# Nanobody variants against the toxin YoeB

A leucine in a loop of YoeB, a toxin from Epilithonimonas, is the meeting point for the framework, CDR2 and CDR3 of the nanobody studied here. All structures and effects on binding are a prediction model's presumably reasonable guesses, not measurements.

Target: MARRRKLNWQFEAQQDRKEIFQYWNKKNKSKEYSKRLNQLFRRKTEALKDFPYNGHTTNLENVRVLVIEKYLIVYEIFEQEVLISRIWDGRRNPEILKLK

Starting nanobody: EVQLLESGGGLVQPGGSLRLSCAASGFTFSSYLMSWVRQAPGKGPEWVSGIRNDPRYIYYARSVKGRFTISRDNSKNTLYLQMNSLRAEDTAVYYCARSLYNNVMTILLGEFDYRGQGTLVTVSS

Numbering is sequential along each chain, with no antibody scheme. The leucine is target Leu60, and binder Trp47, Tyr59, Ile107 and Leu108 gather around it. Each design mutates the reference, meaning the best sequence so far, and is compared with it.

## Design 1: T106A

Binder Thr106, in CDR3, has no steady contact with the target. What does alanine do here?

Prediction: The design outperforms the starting nanobody in silico and becomes the reference. Ala106 has no steady partner either, so contacts do not explain the gain. Alanine may suit the loop's conformation better.

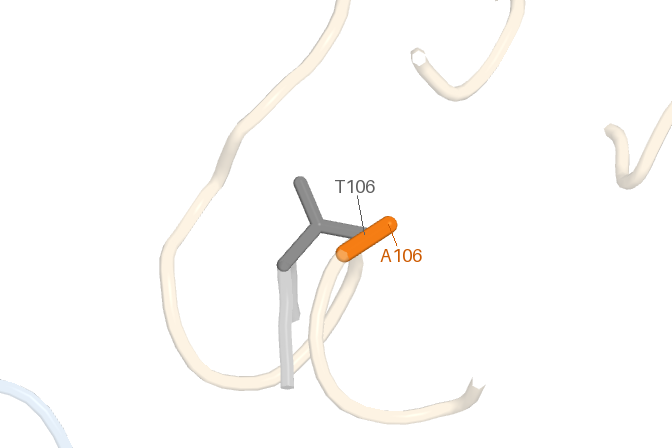
T106A, with the old side chain gray and the new one orange; target residues, blue in close-ups, are too distant to be drawn here. These views use one predicted model apiece and draw its polar contacts as dashes; the discussion ignores those that don't recur across predictions.

## Design 2: N103L

In CDR3, Asn103 hydrogen-bonds to target Glu12 and the backbone of Ser85, and rests against Glu12 and Arg86. How does leucine compare?

Prediction: Predicted affinity is far lower, and Asn103 stays. The nanobody can no longer be placed with confidence. Leucine is similar in size, but its side chain cannot hydrogen-bond, which probably leaves polar target groups unsatisfied.

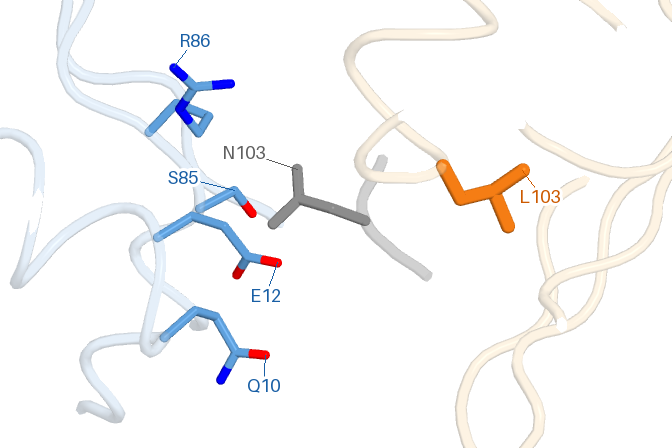
N103L beside target Gln10, Glu12, Ser85 and Arg86.

## Design 3: M105L

Met105 of CDR3 lies against target Val74, Arg86 and Trp88. What follows from swapping it for leucine?

Prediction: The swap is predicted to impair binding and is dropped. Leu105 keeps Arg86 and Trp88 but misses Val74, while binder Tyr59 loses target Leu60. A branched side chain may fit this space less easily than flexible methionine.

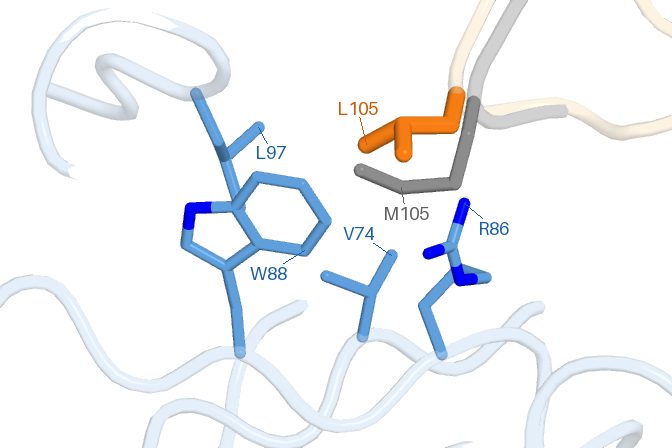
M105L with target Val74, Arg86, Trp88 and Leu97.

## Design 4: V104K

Val104, in CDR3, touches target Glu76. What happens when lysine faces this acidic residue?

Prediction: There is a large predicted loss, so valine remains. No reliable binding pose emerges. Despite the opposite charges, the position is probably too enclosed for a long side chain whose tip needs water or well-placed partners.

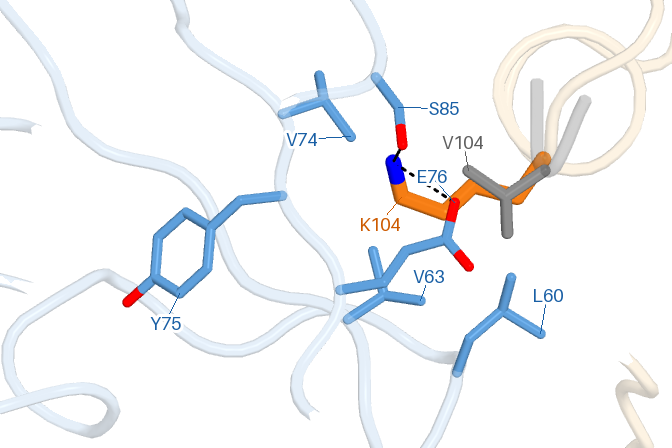
V104K among target Leu60, Val63, Val74, Tyr75, Glu76 and Ser85.

## Design 5: R52F

From CDR2, Arg52 forms a hydrogen bond with target Gln10 and a salt bridge with Glu76. How does phenylalanine fare?

Prediction: It underperforms in silico by a wide margin, and the reference stands. The complex has no trustworthy arrangement, plausibly because a nonpolar ring can supply neither of arginine's interactions.

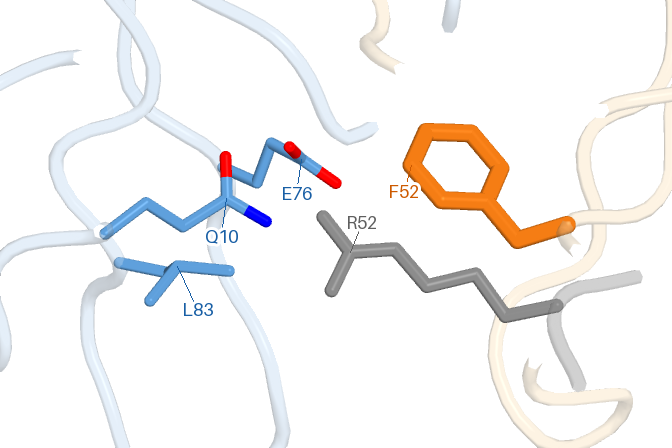
R52F near target Gln10, Glu76 and Leu83.

## Design 6: I107T

Ile107 of CDR3 leans on target Leu60. What is the effect of the smaller, more polar threonine?

Prediction: Predicted affinity is lower, and isoleucine is kept. Thr107 still reaches Leu60, but it likely covers that hydrophobic side chain less well, having less nonpolar surface to offer.

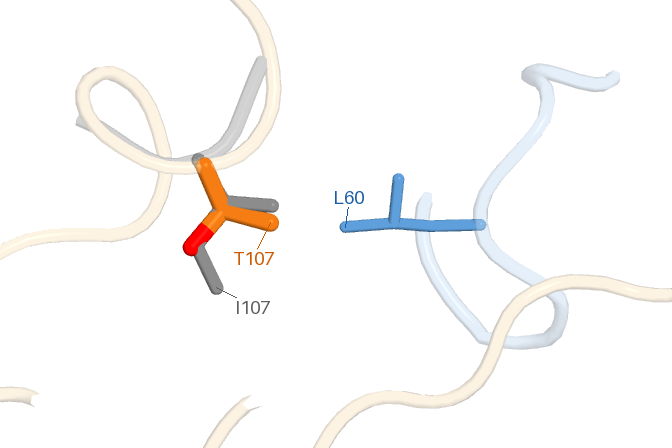
I107T next to target Leu60.

## Design 7: N102D

Asn102, in CDR3, has no consistent partner on the target. What does aspartate, similar in shape but negatively charged, change?

Prediction: The mutation is predicted to improve binding, making T106A+N102D the reference. Asp102 only grazes target Gln10 and Glu12, and binder Arg52 loses its salt bridge to target Glu76. These changes do not account for the gain.

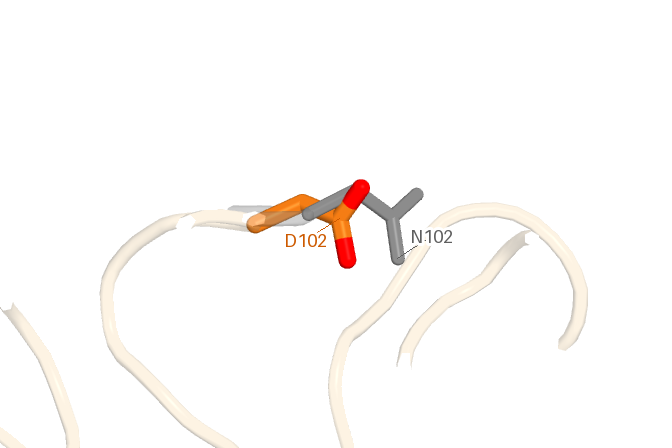
N102D, with no target residue near enough to draw.

## Design 8: Y101K

Tyr101 of CDR3 makes no lasting contact with the target. How does the design respond to lysine there?

Prediction: The result is a predicted loss, so tyrosine stays. Lys101 finds no steady partner, but binder Tyr57 loses target Leu83, and binder Asn103 loses its bond to the target's Ser85 backbone. The aromatic ring may help hold the binding loops in place.

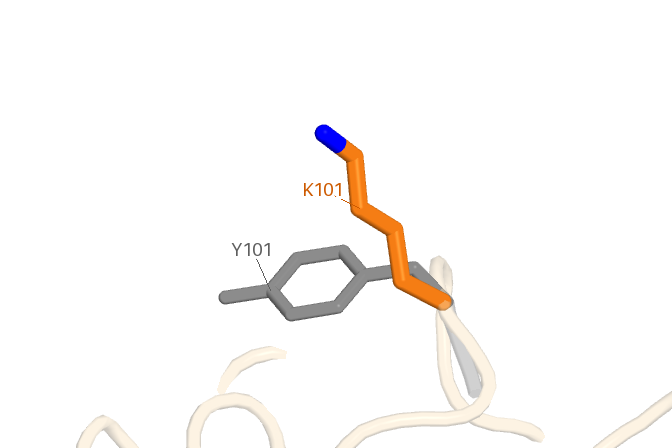
Y101K, with no target residue within drawing range.

## Design 9: M105L

With Asp102 present, binder Met105 still meets target Val74, Arg86 and Trp88. What does leucine do in this background?

Prediction: It again underperforms in silico and is set aside. Leu105 retains only Arg86 and Trp88. The backbone hydrogen bond between binder Tyr60 and target Glu61 also disappears, and although binder Arg62 leaves the like-charged target Arg64, that relief is apparently too little to compensate.

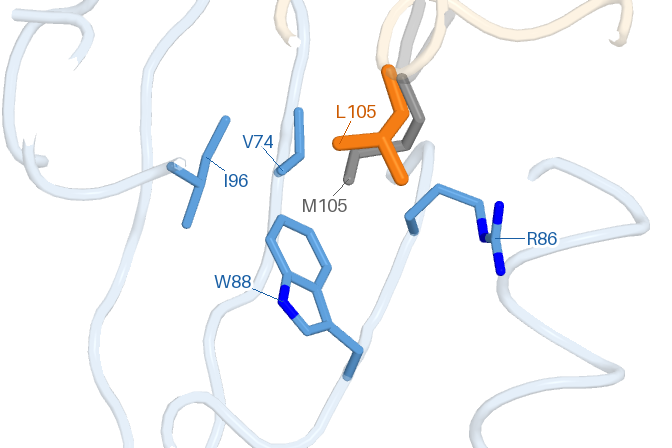
M105L with target Val74, Arg86, Trp88 and Ile96.

## Design 10: R56W

Arg56, in CDR2, just brushes target Phe78. What comes of putting a bulky tryptophan there?

Prediction: Predicted affinity is about the same, and the reference is unchanged. Trp56 makes only glancing contact with target Glu81, while binder Arg62 picks up target Thr57. The ring seems to find little surface to bury.

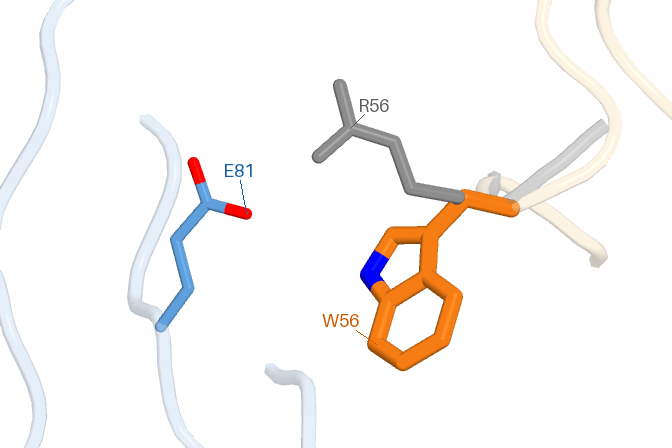
R56W near target Glu81.

## Design 11: R56K

Lysine preserves the charge of binder Arg56, which skims target Phe78. How do the two compare?

Prediction: They perform about equally in silico, and arginine is retained. Lys56 skims Phe78 too, and binder Arg62 again gains target Thr57. Tolerance of both lysine and tryptophan suggests a position on the rim of the interface.

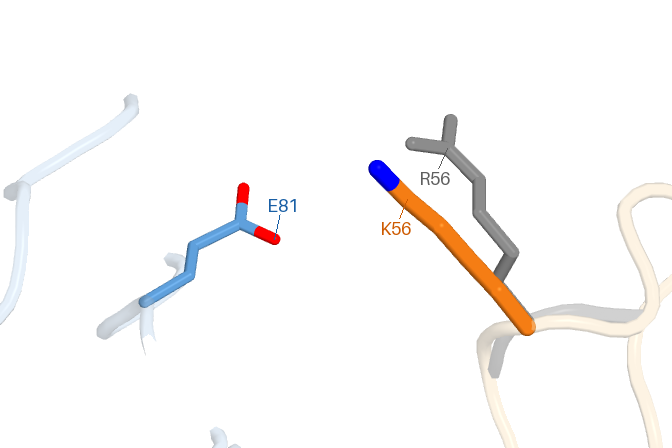
R56K near target Glu81.

## Design 12: R52I

In the current reference, binder Arg52 hydrogen-bonds to target Gln10 without the Glu76 salt bridge. What does isoleucine do in its place?

Prediction: It is predicted to impair binding severely and is not kept. The nanobody's placement becomes uncertain. The salt bridge alone thus seems unable to explain arginine's value; its hydrogen bond, reach or charge near an acidic patch may also matter.

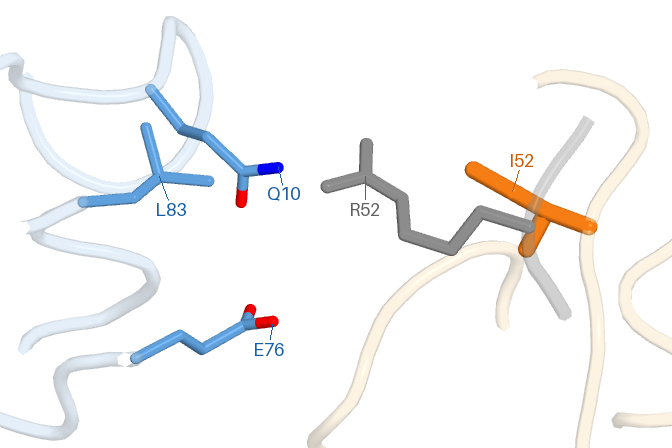
R52I near target Gln10, Glu76 and Leu83.

## Design 13: N103H

Binder Asn103 now bonds to the backbone of target Ser85 and touches Arg86. How does histidine fare?

Prediction: Predicted affinity is higher, and the reference becomes T106A+N102D+N103H. His103 keeps the backbone bond and fits against Glu12, Ser85 and Arg86. The backbone of binder Ile58 gains a hydrogen bond to target Asn62, and binder Arg62 meets target Thr57. Histidine probably suits the site because it adds contact surface and, unlike leucine, can still hydrogen-bond.

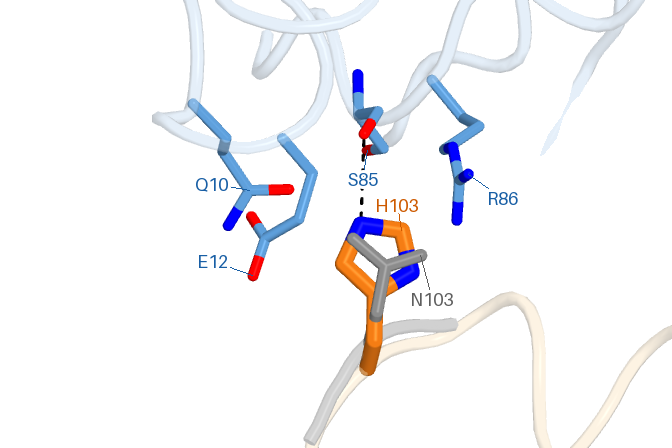
N103H beside target Gln10, Glu12, Ser85 and Arg86.

## Design 14: V104I

Binder Val104 now sits against target Val63 and Glu76. What difference does isoleucine's extra carbon make?

Prediction: The design underperforms in silico, leaving valine in place. Ile104 adds target Leu60 to those partners, and binder Arg62 gains a backbone bond with target Asn59. However, binder Leu108 loses Leu60, and binder Ile58 loses its bond to target Asn62. The larger residue seems to crowd its neighbours.

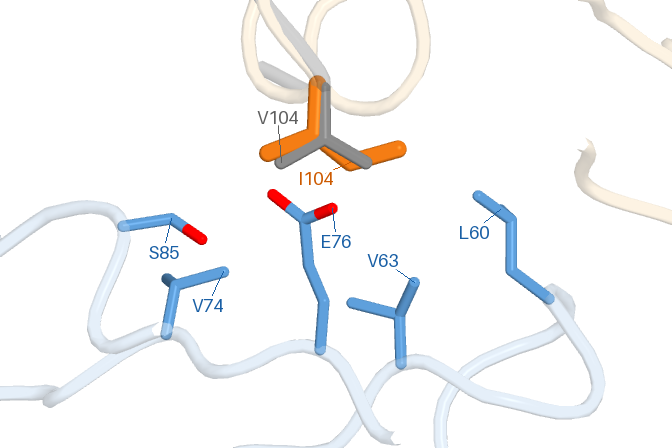
V104I among target Leu60, Val63, Val74, Glu76 and Ser85.

## Design 15: L108T

Leu108 of CDR3 nestles against target Thr58 and Leu60. What happens with threonine?

Prediction: A large predicted loss follows, and leucine stays. Thr108 has only faint contact with target Leu60, Ile96 and Leu97. It is probably too short and polar to fill the space that leucine occupies.

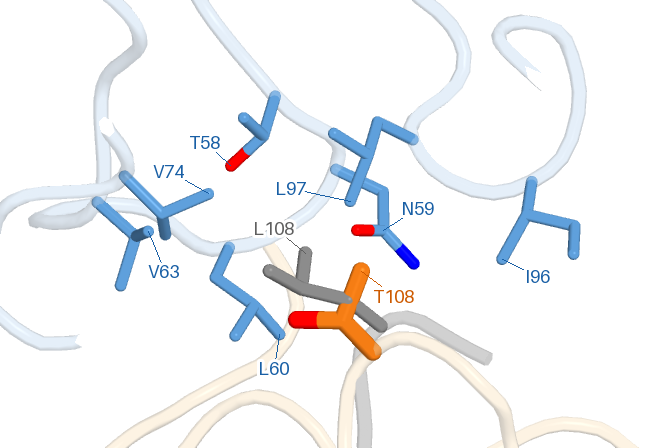
L108T with target Thr58, Asn59, Leu60, Val63, Val74, Ile96 and Leu97.

## Design 16: M105A

Binder Met105 spans target Val74, Arg86 and Trp88. What results from trimming it to alanine?

Prediction: Predicted affinity is essentially unchanged, and the reference keeps methionine. Ala105 still touches Arg86 and Trp88; binder Leu108 gains target Trp88, and binder Val104 loses target Val63. Since alanine also gives up Val74, that missing contact alone cannot explain M105L. Leucine's shape is the likelier problem, whereas alanine may leave its neighbours room to adjust.

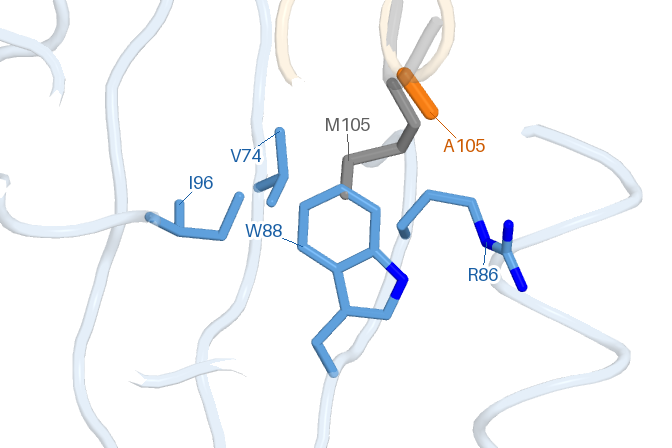
M105A with target Val74, Arg86, Trp88 and Ile96.

## T106A+N102D+N103H and what YoeB wants

The best design overall is Design 13, which far outperforms the starting nanobody in silico and has a confidently predicted interface.

Final nanobody: EVQLLESGGGLVQPGGSLRLSCAASGFTFSSYLMSWVRQAPGKGPEWVSGIRNDPRYIYYARSVKGRFTISRDNSKNTLYLQMNSLRAEDTAVYYCARSLYDHVMAILLGEFDYRGQGTLVTVSS

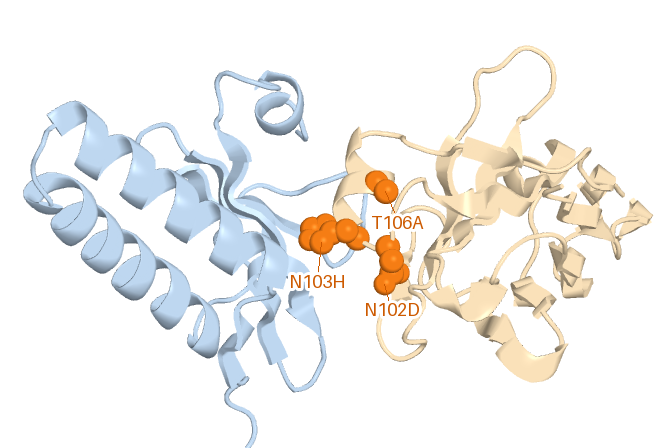
The final complex, with the target pale blue, the binder pale orange and the side chains of T106A+N102D+N103H as orange spheres.

The predictions favor hydrophobic cover for target Leu60, with binder Ile107 and especially Leu108 preferred over threonine, and a compact valine at binder position 104. At the polar patch around target Gln10, Glu12 and Ser85, they favor side chains that can hydrogen-bond: arginine at binder position 52 and histidine at 103. Binder Tyr101, Asp102 and Ala106 are also preferred, though they have little or no direct contact.

Other modelled contacts come from positions that are never varied. Binder Trp47 and Tyr59 help enclose target Leu60, binder Tyr57 and Tyr59 hydrogen-bond to target Glu81 and Glu76 respectively, binder Lys65 forms a salt bridge with target Glu61, and binder Leu109 covers target Trp88 and Ile96.

Binder position 56 tolerates arginine, lysine or tryptophan, and position 105 accepts methionine or alanine. The predictions disfavor leucine at 105, added bulk or charge at 104, and hydrophobic replacements at 52 and 103.